# Reading a nanobody interface on an HPt domain, one swap at a time

The target is an HPt domain-containing protein from Bacteroidota: MMTETPNLNYIKEIAGGNEEFEQKFLSIILVEFPKEKMEYANFLADKDYLEAAKVVHKIKHKLGILSLTNAYKLAVRYEEELKYGNTQLQTAFDAVLGTVEEFIKDIHQ

The starting binder is a 123-residue nanobody: QVQLQESGGGLVQPGGSLRLSCAASGFDVDDYVIGWVRQAPGEGREWVSAIFPYGGSTYYADSVKGRFTIARDNVKNTLYLLMDSLKSDDTAVYYCARVGLVRERSRGSFLYWGQGTQVTVSS

Here is the predicted structure of the unmutated complex.
């Protein structure tokens, strides 16, 4: 279980004080992450591990942008394992997705 | 090694059009958030447009929405900015910028930048 917490510090640094960019950049992540989570779950349920790995690849970049460095490293390993049909890191990765999902729900409030 | 080289700037009349190009090397443009940042004389830097990886979403600043189009060519590993209906307020140096991942920002910048290309819209 990761000890880090998702946050917007990195997005704020990328935006360099441009609040319009920061908010729109975040809103794009908020739209894409739930769709990618659903795609990942569907491919995994179908045992289509190569396609699941492609979705994990997309998700891991969002983990980095949300300041989740350890989760990013986990996702890199999980993506590689999926390419060989290995799902040993699934439970750990799904916990990360749950953490990000809860963070996104909190922002919508 | 990550490199970004912008081209396509120039002098144009108001209402005119330009296409900026950003040739990327050392990474695949489809893998990262990449876009355009401009800096007008006496102003700070402003994100103009960005595109998310893998056919992902696009961002446009309100000041350019409907006039500018960002496009990515994965075969040529090149990012474009198609600029229509140019205004004097669009005069700036335009930089191609790639967002770094958290572990890559130790080099003192969260962005990789090119040298920039000047766009001048005559009044």
């Amino acid at each position: 279980m990761m000890t880090e917490t998702p946050n917007l510090n990195y997005i704020k640094e990328i935006a360099g004080g441009n609040e319009e960019f920061e908010q729109k950049f975040l809103s794009i992540i908020l739209v894409e992450f739930p769709k990618e989570k659903m795609e990942y779950a569907n491919f995994l349920a179908d045992k289509d591990y190569l396609e699941a790995a492609k979705v994990v690849h997309k998700i891991k970049h969002k983990l980095g942008i949300l300041s989740l460095t350890n989760a990013y490293k986990l996702a890199v390993r999980y993506e590689e394992e999926l390419k060989y049909g290995n799902t040993q890191l699934q439970t750990a990765f799904d916990a990360v997705l749950g953490t990000v999902e809860e963070f996104i729900k909190d922002i919508h409030q | 090694q990550v490199q970004l080289q912008e081209s396509g700037g120039g002098l144009v009349q108001p209402g005119g059009s330009l296409r900026l190009s950003c040739a990327a090397s050392g990474f695949d443009v489809d893998d990262y958030v990449i876009g355009w940042v401009r800096q007008a004389p006496g102003e700070g830097r402003e994100w103009v447009s960005a595109i998310f990886p893998y056919g992902g979403s696009t961002y446009y600043a309100d000041s350019v929405k409907g006039r500018f189009t960002i496009a990515r060519d994965n075969v040529k590993n090149t990012l474009y900015l198609l600029m229509d209906s140019l205004k004097s307020d669009d005069t700036a140096v335009y930089y191609c910028a790639r967002v770094g991942l958290v572990r890559e920002r130790s080099r003192g910048s969260f962005l990789y930048w090119g040298q920039g290309t000047q766009v001048t819209v005559s009044s």

The site is mostly helical. The nanobody's CDR1 loop meets target H57 and H61, CDR2 covers the hydrophobic target residues F21, F25 and I28, and CDR3 lies against target Y10, E13 and I14.

Numbering runs sequentially along each chain, not by an antibody scheme, and residues belong to the binder unless marked as the target's. Every structure and outcome here is computed, and none has been confirmed by experiment. Each step makes one swap in the current lead, the best design so far.

## Around the three loops

What does V102H do in CDR3?

Prediction: Binding is about unchanged, so valine stays. It rests against target Y10 and G64, whereas histidine only grazes target Y10 and T69. That suggests the valine's packing contributes little here.

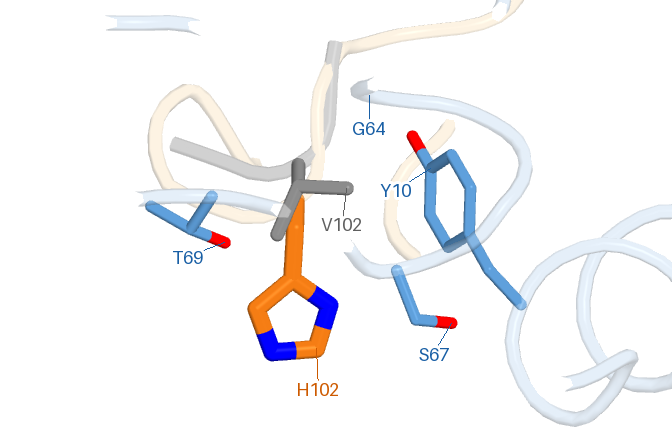
V102H near target Y10, G64, S67 and T69, with the old side chain gray, the new one orange and target residues blue. Here and below, any dashes link polar atoms that lie close in one sampled model; the text follows the consensus of the predictions, so the two can differ.

How does D31S fare in CDR1?

Prediction: It scores about level with the current lead and is not kept. Aspartate's side-chain hydrogen bond to target H57 gives way to a backbone one, and the backbone bond to target H61 persists. The negative charge appears dispensable.

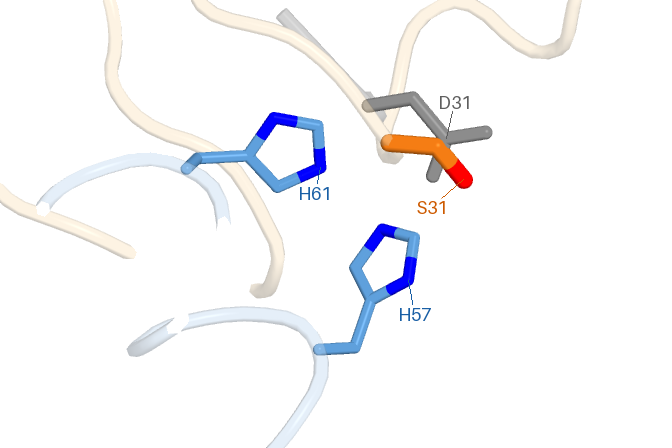
D31S beside target H57 and H61.

Does T58M in CDR2 change anything?

Prediction: The swap is computed to be roughly neutral, and threonine remains. Threonine just brushes target I28 and methionine just brushes target K24, so neither has much hold on the target.

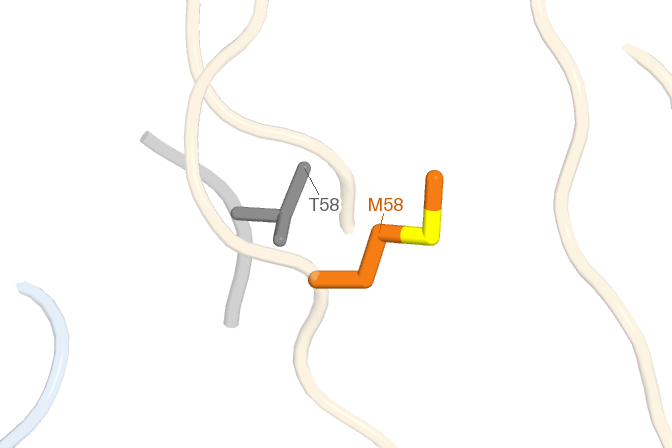
T58M, with no target residue near enough to draw.

What about G100I in CDR3?

Prediction: This variant is predicted to bind more tightly and becomes the current lead. Both residues hydrogen-bond to target Y10 through the backbone, so the differences lie elsewhere. P53, V99 and L111 gain packing against target H61, Y10 and I14, respectively, while W47 and V102 lose some packing and R105 loses its salt bridge to target E13. Replacing flexible glycine with a branched residue may steady the loop in a better-fitting shape.

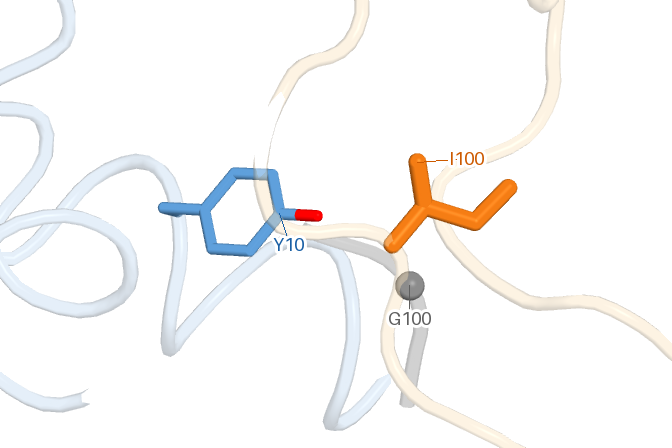
G100I beside target Y10.

## CDR1, CDR2 and the helices beneath them

What happens when D31E lengthens the acidic side chain?

Prediction: Binding stays about the same, and aspartate is retained. Either residue leans on target H57 and makes backbone hydrogen bonds to target H57 and H61, so the extra carbon adds no contact.

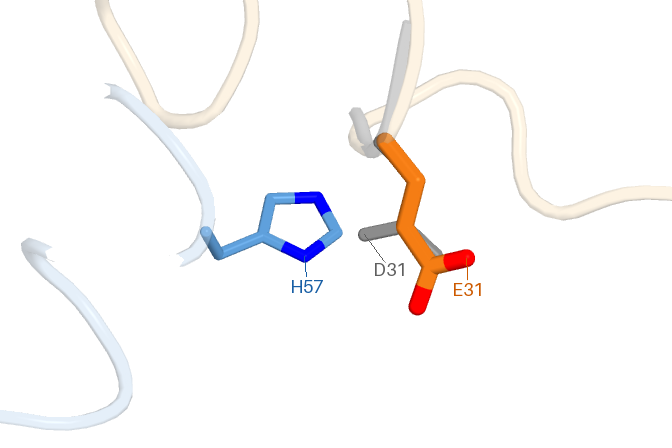
D31E beside target H57.

How does CDR2 respond to F52D?

Prediction: The swap is predicted to diminish binding sharply and is dropped. Phenylalanine lies against target F25 and I28, while the aspartate variant cannot be placed reliably on the target. A small, charged group is probably a poor match for this oily surface.

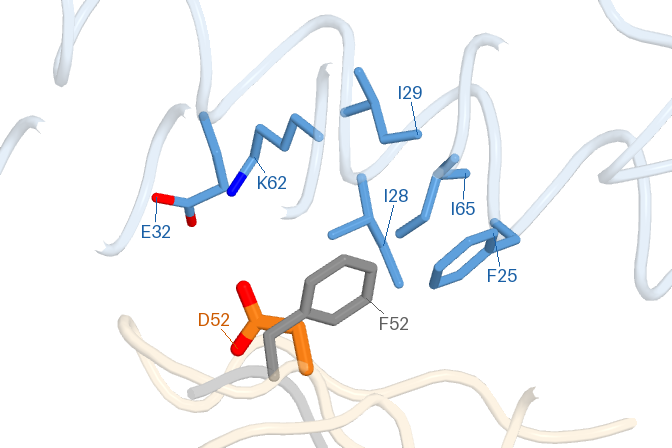
F52D with target F25, I28, I29, E32, K62 and I65.

What does Y32S do in CDR1?

Prediction: It scores below the current lead, so tyrosine stays. Both residues only skim target H61, which leaves the result unexplained locally. Elsewhere, D31's hydrogen bonds rearrange, F110 loses a backbone bond to target Y10 and L111 leaves target I14, hinting that the ring supports the surrounding loops.

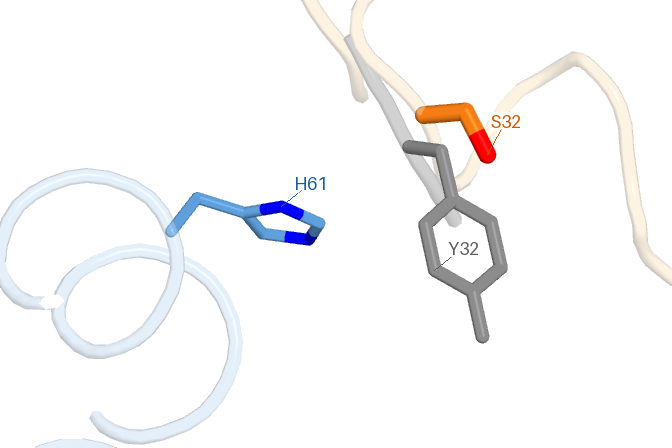
Y32S beside target H61.

And G55D, in CDR2?

Prediction: It is computed to be favorable and joins G100I in the current lead. Glycine has no lasting target contact, and aspartate sits near target E32, a like-charge pairing that cannot readily explain a gain. The binder shifts, however: Y32 settles against target H61, W47 reaches target A15, and D31 bonds to target H57 through its side chain instead of its backbone. P53 and Y54 give up some packing. The benefit may come from this new seating.

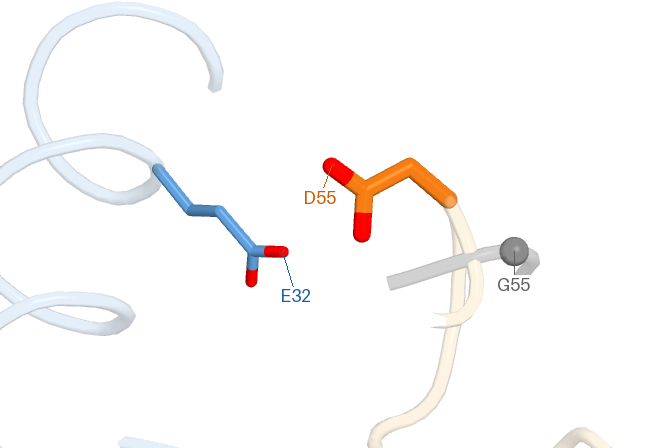
G55D near target E32, with the old binder laid onto the new pose.

In this shifted pose, what does Y32Q do?

Prediction: The variant is predicted to bind far more weakly and is set aside. Glutamine replaces tyrosine's packing on target H61 with a hydrogen bond. Despite new contacts from Y59 and V99, D31 loses its hold on target H57 and L101 leaves target I65. Together with Y32S, this suggests that a smaller polar group cannot stand in for the ring.

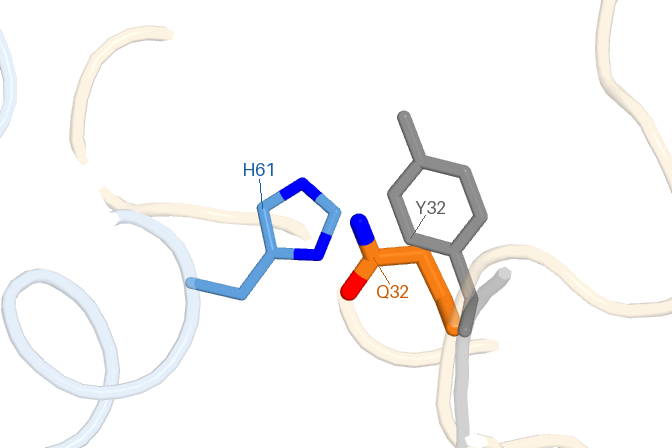
Y32Q beside target H61.

How does leucine compare with phenylalanine in F52L?

Prediction: It scores far below the current lead, which keeps F52. The ring now spans target F21, K24, F25 and I28. Leucine reaches all but target F21, and W47 also slips off target A15. Hydrophobicity alone seems insufficient, perhaps because a broad, flat ring better fits the target's own aromatic residues.

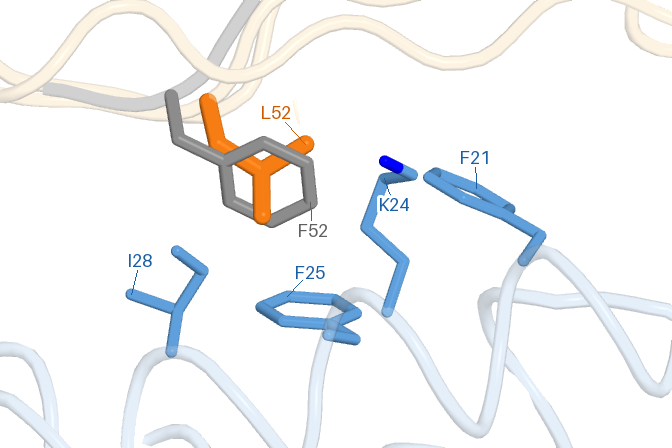
F52L among target F21, K24, F25 and I28.

What follows from P53N, next door?

Prediction: The swap is computed to be strongly unfavorable, so proline stays. Proline hardly reaches target E32, and asparagine has no persistent contact. Y54 gains packing on target K62, but Y32 and S57 lose theirs on target H61 and I28, respectively. Proline's restricted backbone may hold CDR2 in shape.

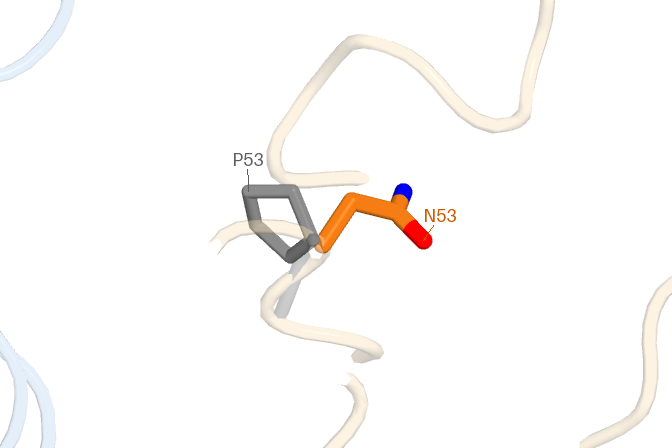
P53N, with no target residue close enough to show.

What is the effect of D31Q in CDR1?

Prediction: This variant is predicted to bind more weakly and is not kept. Glutamine preserves the hydrogen bonds to target H57 and H61 but no longer packs against the former, and framework K65 loses a salt bridge to target E20. Lost charge alone is an unlikely cause, since serine is tolerated in the starting design. Fit in this pose may matter more.

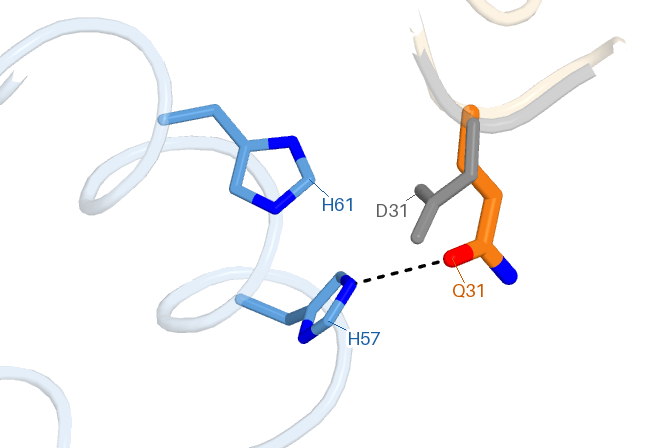
D31Q beside target H57 and H61.

Back in CDR2, how does F52V fare?

Prediction: It scores far below the current lead and is discarded. No dependable bound arrangement emerges, so there are no new contacts to inspect. Valine is presumably too short to cover target F21, K24, F25 and I28 as the ring does.

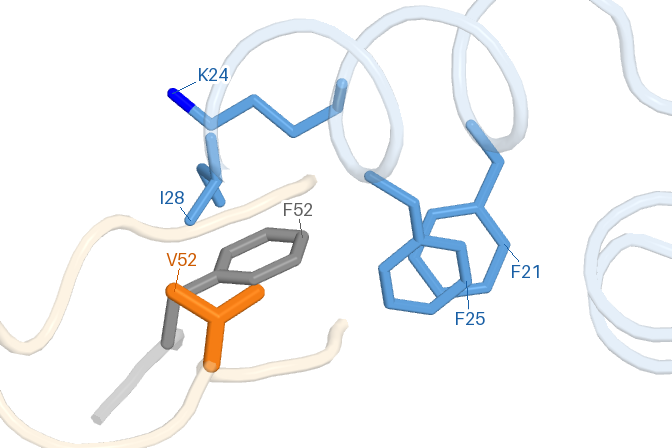
F52V with target F21, K24, F25 and I28.

What about F52T?

Prediction: This swap is predicted to diminish binding greatly, and F52 again stays. Of the ring's partners, threonine keeps only target I28, which S57 stops touching. Every replacement tried here points to a need for a large aromatic surface.

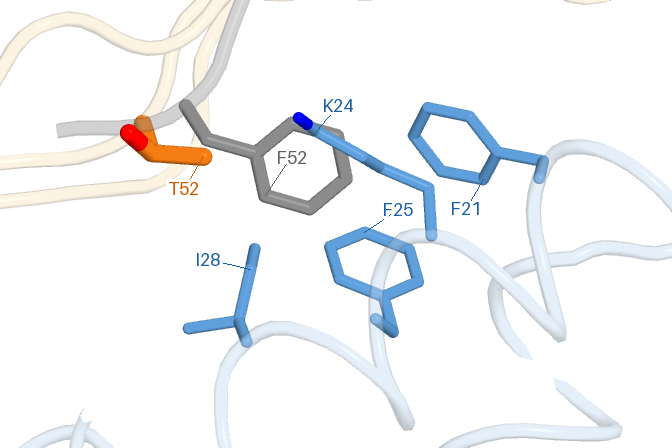
F52T with target F21, K24, F25 and I28.

## CDR3 and the helix bearing target Y10

What does F110P do?

Prediction: It is predicted to boost binding and is carried into the current lead. Proline sits against target Y10, E13 and I14 just as phenylalanine does, so the contacts do not explain the gain. One possibility is that proline stiffens CDR3 while preserving its packing.

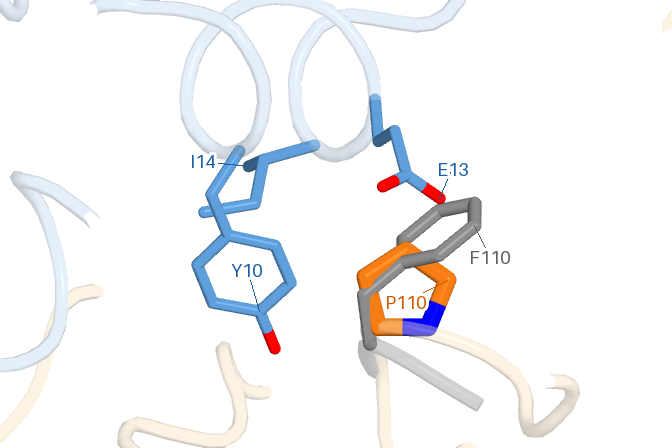
F110P beside target Y10, E13 and I14.

How does R103T affect the same loop?

Prediction: The swap is computed to be unfavorable, so arginine remains. Arginine lies along target Y10 and forms a salt bridge with target E13, while threonine meets target T69 and Y72 instead. V102 moves from target Y72 to target Y10 and G64. These new contacts apparently do not make up for the long, positive side chain.

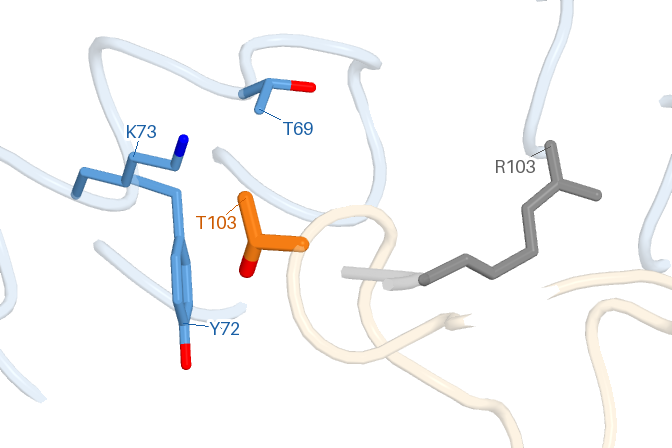
R103T near target T69, Y72 and K73, with the old binder laid onto the new pose.

## The whole interface

The best design combines G100I, G55D and F110P, and is predicted to bind far more tightly than the start.

Its sequence is: QVQLQESGGGLVQPGGSLRLSCAASGFDVDDYVIGWVRQAPGEGREWVSAIFPYDGSTYYADSVKGRFTIARDNVKNTLYLLMDSLKSDDTAVYYCARVILVRERSRGSPLYWGQGTQVTVSS

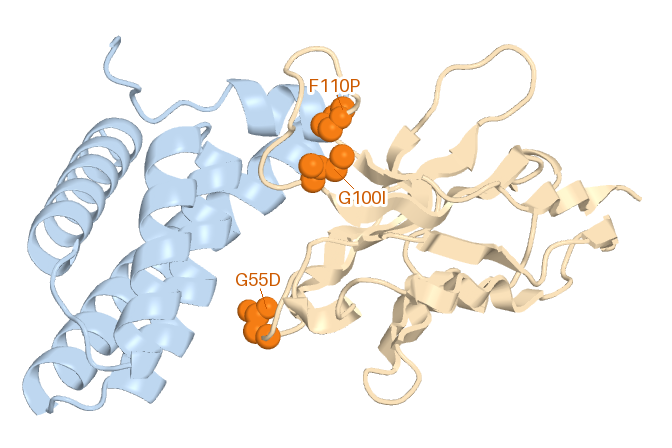
The final complex, with the target pale blue, the binder pale orange and side chains that differ from the start as orange spheres.

The predictions favor a binder built around F52, whose ring covers target F21, K24, F25 and I28. V33, W47 and Y59 add packing around that patch, though no swap tests them. By target H57 and H61, the preference is for tyrosine at 32 and aspartate at 31, with serine and glutamate tolerated at 31 in earlier leads. Target Y10 and E13 are suited by the long, positive R103.

The predictions also favor P53, D55, I100 and P110, which may act through loop shape and seating more than through direct contacts. They argue against smaller, nonaromatic residues at 32 or 52, even hydrophobic ones at 52, and against glutamine at 31, asparagine at 53 and threonine at 103.